# A minibinder on a bacterial nucleotidyltransferase domain

The surface this binder covers is a stretch of β-strands and loops, part acidic and part greasy, with a helical patch on either side. One patch displays a tryptophan, the other a phenylalanine. They belong to a bacterial polymerase beta nucleotidyltransferase domain-containing protein, and the binder is a 77-residue minibinder with three helices.

Target sequence: MQKKNKKLRLANNALRSIVDRIREGYFPEKIILFGSLSTGKINASSDIDIMVIKKTTKNPWDRMKDIDCFVDHEFPVDFLVYTPSEIKNRIEDGDVFVKDILEHGKIVYEK

Starting binder: QTEEERRAIRRAYINIAVRLNRKLAEDKLERYPDDPDLIERQLRTHERYVAGNEEFRAAFQALVDEIAEIIEERKKQ

Computed backbone of the complex, before any changes:
């Protein structure tokens, strides 16, 4: 019980820091938190899972390079960067993973 | 040296993408136990958007195989 409260506190502090750094340095359109931190079901293997929506013409690897310094943190962070058009296309293709993140995820930043 | 950095970045992205898609697939298996093929179709849709990189395709195919194995194991329960 104390371990879960400490991990939740560390995760929330890390999330706040990471969201602020991405917002201020990368200028995305939206950041959505999903996974265990979004639901509050924290365990020892939990990490911060975020989807970053950013207008860009860069491929996924170059997006990763651009955002790397803003998401670097001692608390584990997993992220993917999608463009708005990629989100639209995936919804149209019936991508339930993207739909689920949009429906059940927590918007932690929106431009 | 620069090429080594690019390769490291690609490898890191692939590992994160695979990890996130595994988590989402496991969550979907819990929410939609009656349509396990849906999850496999959605993973292959994601592969389509990142095609053109053989290392990524190989890693994603391994994920699809792992999820298919989980689906088959659940059918035995």
């Amino acid at each position: 019980m104390q371990k879960k409260n400490k991990k939740l506190r560390l995760a929330n502090n890390a999330l706040r820091s990471i969201v602020d750094r991405i917002r201020e340095g990368y200028f995305p359109e939206k950041i959505i938190l999903f996974g265990s931190l979004s639901t509050g079901k924290i365990n020892a293997s939990s990490d911060i899972d975020i989807m970053v929506i950013k207008k860009t013409t860069k491929n996924p690897w170059d997006r990763m390079k651009d955002i790397d310094c803003f998401v670097d943190h001692e608390f584990p962070v997993d992220f993917l960067v999608y463009t708005p058009s990629e989100i639209k296309n995936r919804i149209e293709d019936g991508d339930v993973f993207v739909k689920d993140i949009l429906e059940h995820g927590k918007i932690v930043y929106e431009k | 040296q620069t090429e080594e950095e690019r390769r490291a970045i690609r490898r890191a992205y692939i590992n994160i993408a695979v990890r996130l898609n595994r988590k989402l697939a496991e969550d979907k298996l819990e929410r939609y136990p009656d349509d396990p093929d849906l999850i496999e179709r959605q993973l292959r849709t994601h592969e389509r958007y990142v095609a053109g990189n053989e290392e990524f395709r190989a890693a994603f195919q391994a994920l699809v195989d792992e999820i298919a194995e989980i689906i088959e194991e659940r059918k035995k329960q």

Every structure and outcome here is a computed prediction, with no assay behind it. Each mutant is built on the current lead, initially the starting binder, and compared with it. Substitutions are always in the binder.

## Helix 1 and the central strands

Q: Would I16→Q be a predicted step backward?

A: No, more like standing still. I16, in helix 1, packs against the target's M64, D78 and F79. Glutamine gives up M64 but hydrogen-bonds to the F79 backbone, while the binder's Y13 loses the target's L80. The trade looks even, and I16 stays.

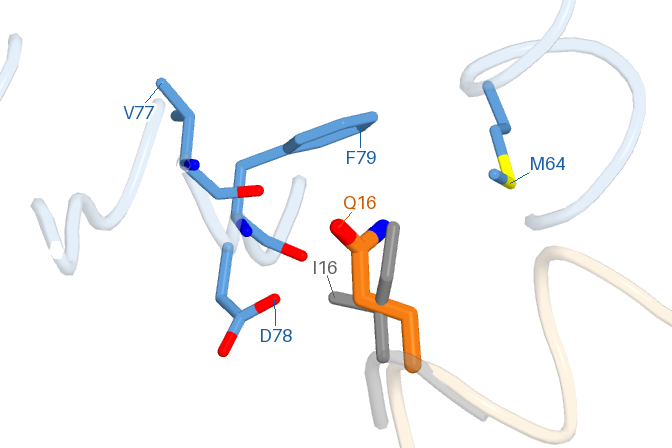
I16→Q beside the target's M64, D78 and F79, with the old side chain gray, the new one orange and target residues blue. Here and below, any dashes link polar atoms that lie close in one sampled model; only those that persist from model to model count as bonds in the text.

Q: Is predicted binding lost with K23→E?

A: Yes, it declines. K23, further along helix 1, forms salt bridges with the target's D47, D49 and D78. With glutamate there is no reliable pose, probably because another negative charge is repelled by this cluster. K23 stays.

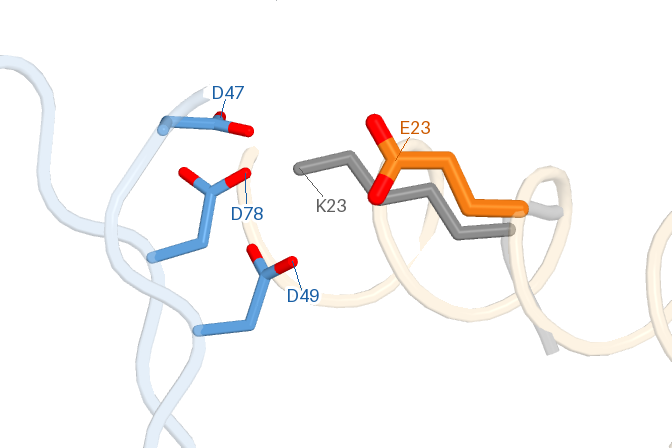
K23→E with the target's D47, D49 and D78.

Q: Is the N21→Y mutant expected to bind more tightly or more loosely?

A: More tightly. N21, in helix 1, only grazes the target's F97. Tyrosine packs against the target's L80 and F97 and hydrogen-bonds to its Y82 and R90, though the binder's Y13 loses L80. A greasy ring with a polar tip seems well suited to this mixed patch. This mutant becomes the current lead.

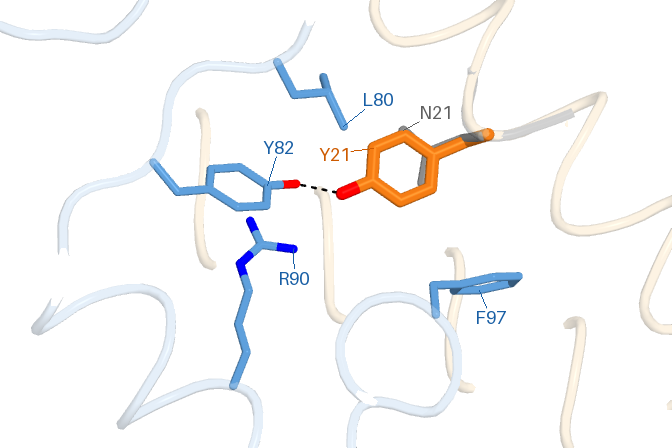
N21→Y among the target's L80, Y82, R90 and F97.

Q: Does A17→L make the modelled binder stick better?

A: No, binding stays roughly where it was. Alanine and leucine at this helix 1 position both just brush the target's L80, and the binder's I16 and R19 lose packing on the target's M64 and D78, respectively. The extra bulk finds no new partner, and A17 stays.

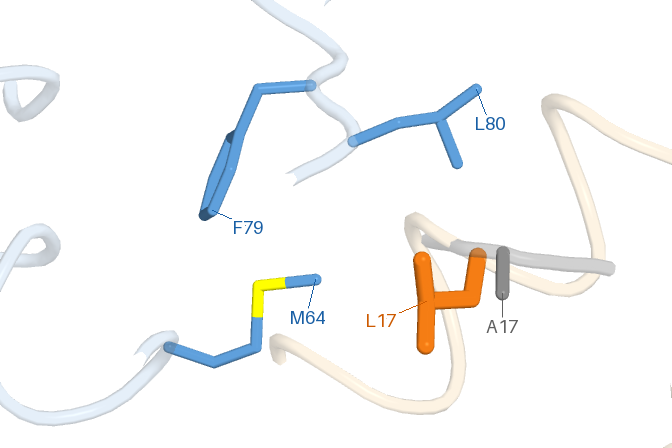
A17→L near the target's M64, F79 and L80.

## Helix 3 and the tryptophan patch

Q: Would I70→E set predicted binding back?

A: No, it holds about level. Neither side chain at this helix 3 position makes lasting contact with the target, and the only interface loss is the binder's A25 leaving the target's F97. The lead keeps I70.

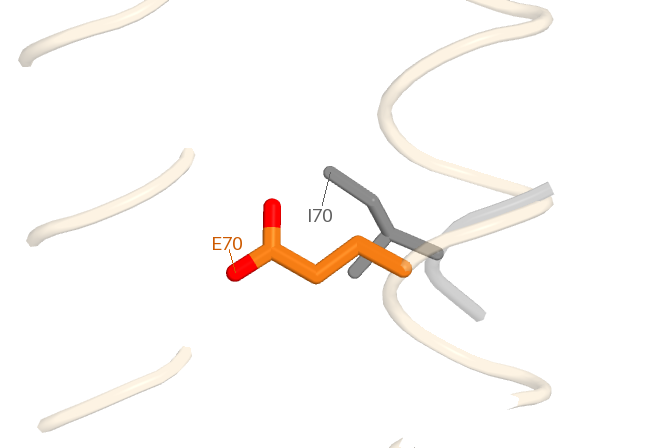
I70→E, with no target residue close enough to draw.

Q: Is predicted binding lost when R10→Q and Y13→R come together?

A: No, it is gained, by a large margin. In helix 1, Q10 packs on the target's W61 as R10 did. Y13 lay against the target's P60, W61 and M64, whereas R13 runs along W61, M64 and K65 to a salt bridge with D68.

Elsewhere, the binder's Y32 gains the target's V96 and D100, the binder's H46 switches its hydrogen bond from the target's R90 to Y82, and a little other packing is lost. Arginine's long stem and charged tip plausibly suit a greasy patch with an acidic rim, but neither substitution is tested alone. Both enter the current lead.

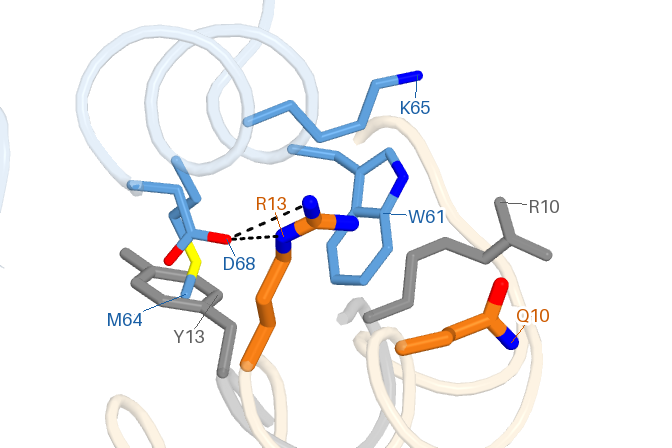
R10→Q and Y13→R with the target's W61, M64, K65 and D68.

Q: Should V50→Y give tighter or looser binding in the model?

A: Neither; it binds about as well. V50, at the end of helix 2, hardly reaches the target's P60. Tyrosine packs on P60 and W61 and makes a backbone hydrogen bond to W61, but the binder's A51 loses its own hold on both. One residue seems to take over another's job, and V50 stays.

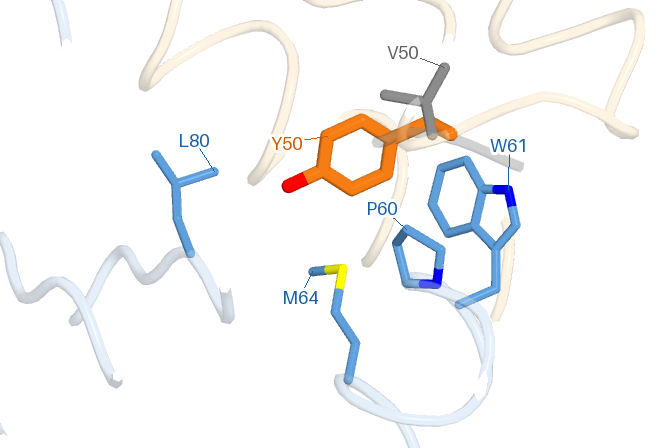
V50→Y beside the target's P60, W61, M64 and L80.

## The acidic residues and the phenylalanine patch

Q: Does R19→V improve the predicted grip?

A: No, it makes binding much worse. R19, in helix 1, forms a salt bridge with the target's D78. Short, uncharged valine holds no contact, and the binder adopts a different pose, suggesting that this charge pair helps position the helix. R19 stays.

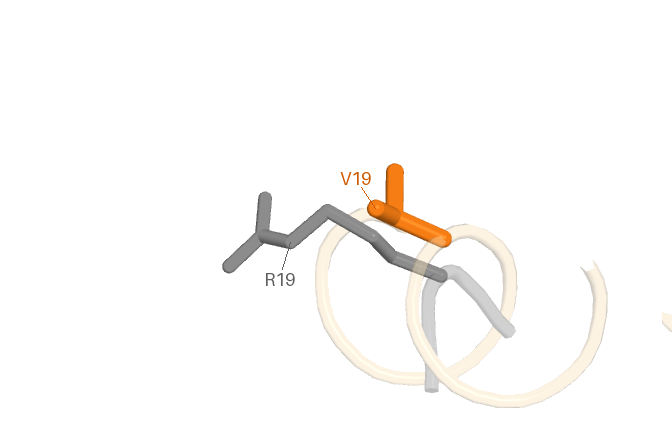
R19→V, with no target residue near enough to show.

Q: Would K28→I be a step backward in the prediction?

A: Yes, a large one. K28, late in helix 1, lays its stem against the target's V96, F97 and D100 and pairs its charge with D100. The isoleucine mutant finds no dependable pose. A greasy side chain apparently cannot replace one that also answers the acid, so K28 stays.

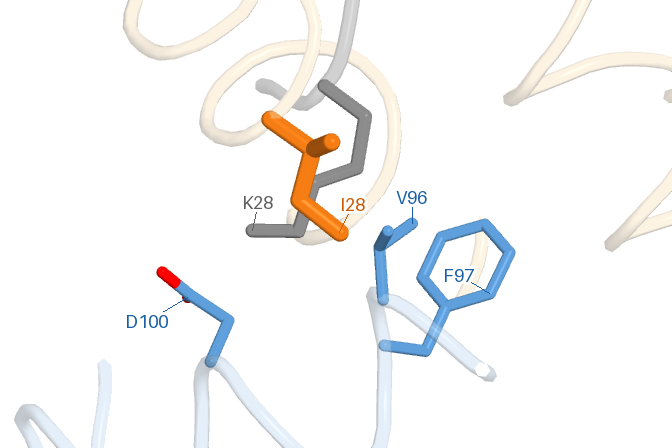
K28→I with the target's V96, F97 and D100.

Q: Is modelled binding lost with Q42→T?

A: Yes, it declines sharply. Q42, in helix 2, hydrogen-bonds to the backbone of the target's G94 and V96 and packs on D95 and F97. Threonine still packs there but makes neither bond, probably for lack of reach. The binder's Y32 also loses the target's V96 and D100, and new contacts with the target's Y82 and R90 do not compensate. Q42 stays.

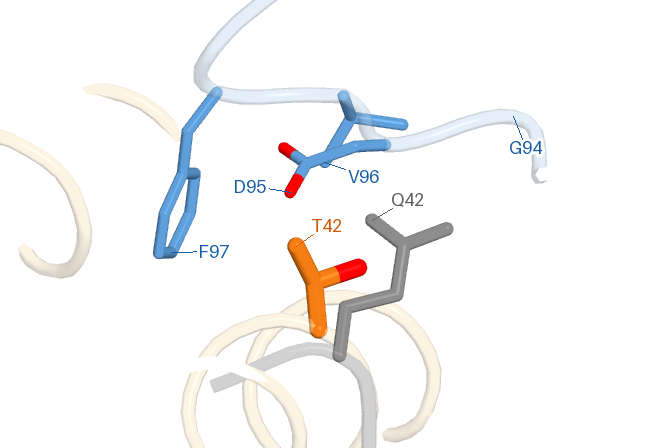
Q42→T beside the target's G94, D95, V96 and F97.

Q: On the current lead, is I16→Q predicted to bind more tightly or more loosely?

A: Neither; again it binds about as well. Both side chains pack on the target's D78 and F79, and glutamine adds its hydrogen bond to the F79 backbone. That bond may only repay the cost of pulling an amide out of water. I16 stays.

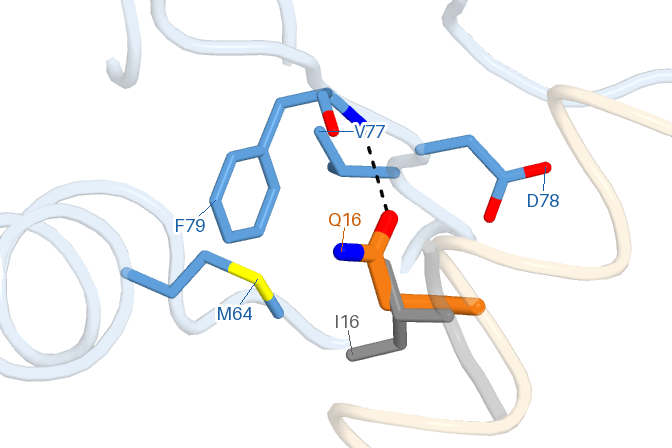
I16→Q with the target's M64, V77, D78 and F79.

Q: Does Q42→V help the binder stick, as modelled?

A: No, it makes binding far worse. Valine keeps the packing on the target's D95 and F97, but its side chain cannot hydrogen-bond to the G94 and V96 backbone. The binder's Y32 again lets go. Two short replacements now point to glutamine's reach and amide as what matters, and Q42 stays.

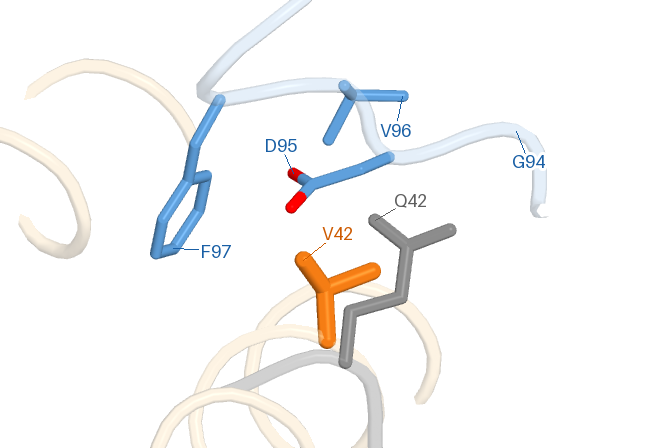
Q42→V against the target's G94, D95, V96 and F97.

Q: Would K28→I together with V50→Y be a predicted step backward?

A: Yes, binding worsens. I28 packs on the target's V96, F97 and D100 without lysine's salt bridge, while Y50 gains the target's P60 and W61. The binder's Y32 and A51 lose contacts. The single mutants make K28→I the likelier cause, although the pair suffers less than that substitution alone. Neither is kept.

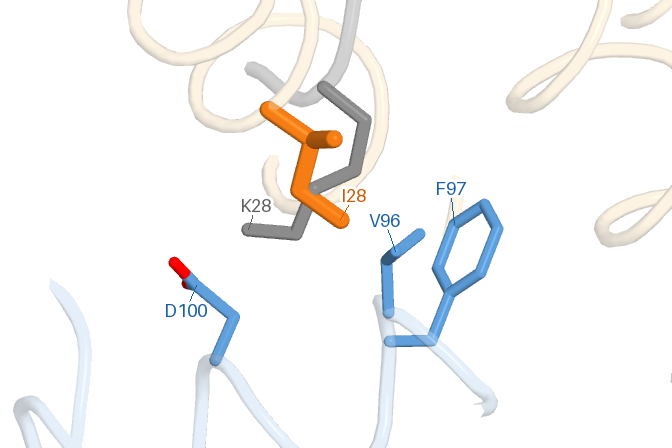
K28→I, from the double mutant, beside the target's V96, F97 and D100.

## The loop after helix 2 and both flanking patches

Q: Is predicted binding lost with G52→L?

A: Yes, a great deal of it. G52, in the loop after helix 2, sits lightly by the target's N59 and W61. Leucine packs on N59 and P60, but the binder's A51 loses its P60 packing and its backbone hydrogen bond with the target's W61. The loop may need glycine's small size or flexibility. G52 stays.

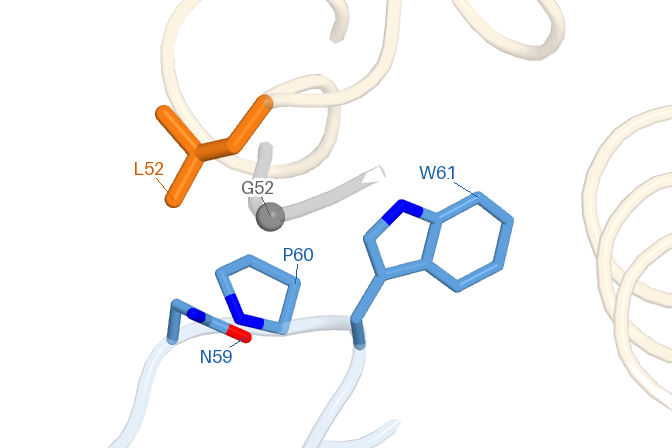
G52→L near the target's N59, P60 and W61.

Q: With R13→E and I14→V, is binding expected to be tighter or looser?

A: Much looser. In helix 1, R13 packs along the target's W61, M64 and K65 and pairs with D68, while I14 rests on W61. The mutant has no convincing pose. Glutamate may repel D68 and valine may cover less of W61, but the two effects cannot be separated. Neither is kept.

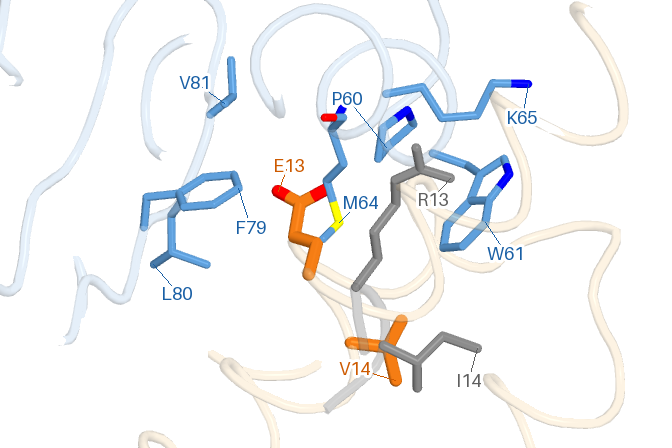
R13→E and I14→V with the target's P60, W61, M64 and K65.

Q: Does A51→K make the modelled binder stick better?

A: No, it makes binding much worse. A51, in the loop, packs on the target's P60 and shares a backbone-to-backbone hydrogen bond with W61. Lysine only skims N59 and P60, and gains elsewhere, including a salt bridge from the binder's R19 to the target's D47, do not make up for it. This close approach seems to favor a small residue, so A51 stays.

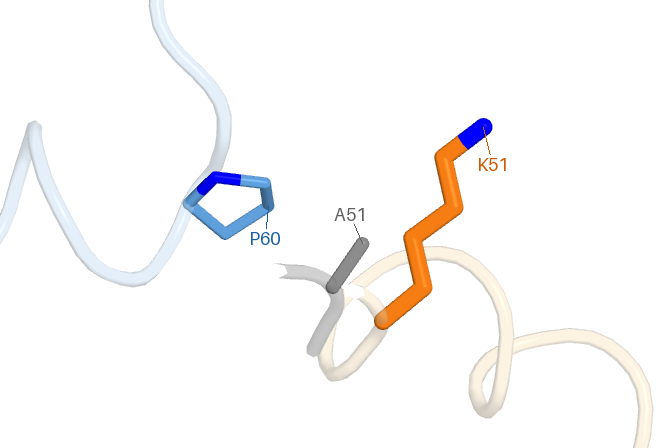
A51→K next to the target's P60.

Q: Would I39→L be a step backward for predicted binding?

A: Yes, binding worsens greatly. I39, in helix 2, packs on the target's F97, and the leucine mutant has no trustworthy pose. The two side chains differ only in branching, so shape may matter here, but the contacts do not explain so large a drop. I39 stays.

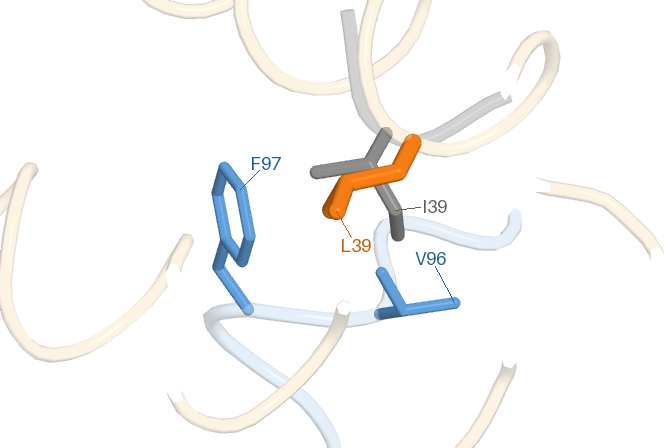
I39→L beside the target's V96 and F97.

## Along helices 1 and 2

Q: Is computed binding lost with R11→E?

A: No, it is gained. Neither side chain at this early helix 1 position keeps contact with the target, so the contacts offer no explanation. An effect on the binder's own helix or overall charge is possible. This mutant becomes the current lead.

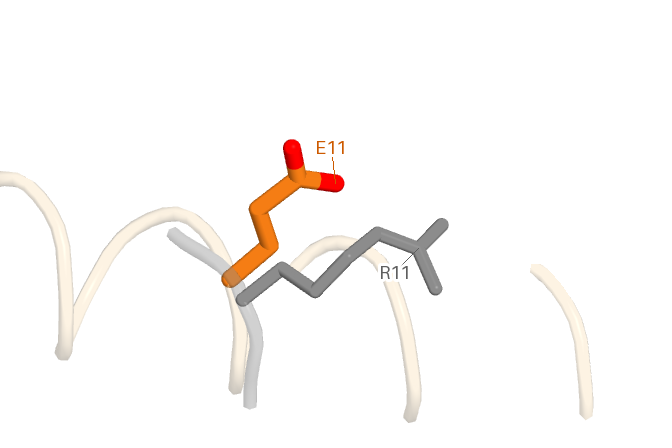
R11→E, with no target residue within drawing range.

Q: Does I16→Q combined with H46→D give tighter or looser predicted binding?

A: Far looser. Q16 only grazes the target's M64, D78 and F79, where I16 packed. In helix 2, H46 hydrogen-bonded to the target's Y82 and D95, whereas D46 forms a salt bridge with R90 instead. The binder's R19, L20 and L24 also lose packing.

Since I16→Q alone changed little on earlier leads, suspicion falls on H46→D, which may put an acid too near the target's D95, but it is never tested alone. Neither is kept.

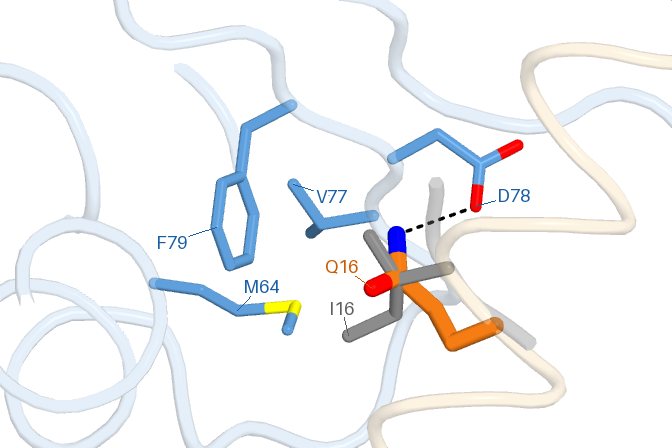
I16→Q, from the double mutant, with the target's M64, V77, D78 and F79.

## The whole interface

The best design carries R10→Q, R11→E, Y13→R and N21→Y. It has a confidently modelled interface and is predicted to bind far better than the starting binder.

Final binder: QTEEERRAIQEARINIAVRLYRKLAEDKLERYPDDPDLIERQLRTHERYVAGNEEFRAAFQALVDEIAEIIEERKKQ

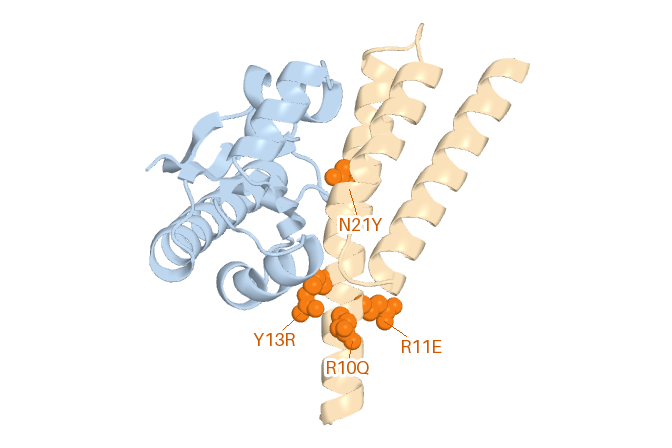
The final complex, with the target pale blue, the binder pale orange and the side chains that differ from the start as orange spheres.

The predictions favor positive charges facing the target's acids: the binder's R19 at D78, K23 at D47, D49 and D78, K28 at D100, and R13 at D68, though position 13 only ever changes alongside a second substitution. Between them, the binder's L20 and L24 supply greasy packing around the target's F34, and tyrosine at position 21 both covers the target's L80 and hydrogen-bonds to its Y82.

At the phenylalanine patch, the models favor isoleucine at binder position 39 and glutamine at 42, whose amide reaches the target's backbone, with H46 probably worth keeping. At the tryptophan patch, they favor the small A51 and G52, which let the binder's loop lie close to the target's P60 and W61. Binder positions 16, 17, 50 and 70 tolerate the single substitutions tried, and glutamate is favored at 11 for unclear reasons.

The things to avoid, by these predictions, are removing or reversing the charges that meet the target's acids, shortening position 42, reshaping position 39 and adding bulk to the loop at 51 and 52.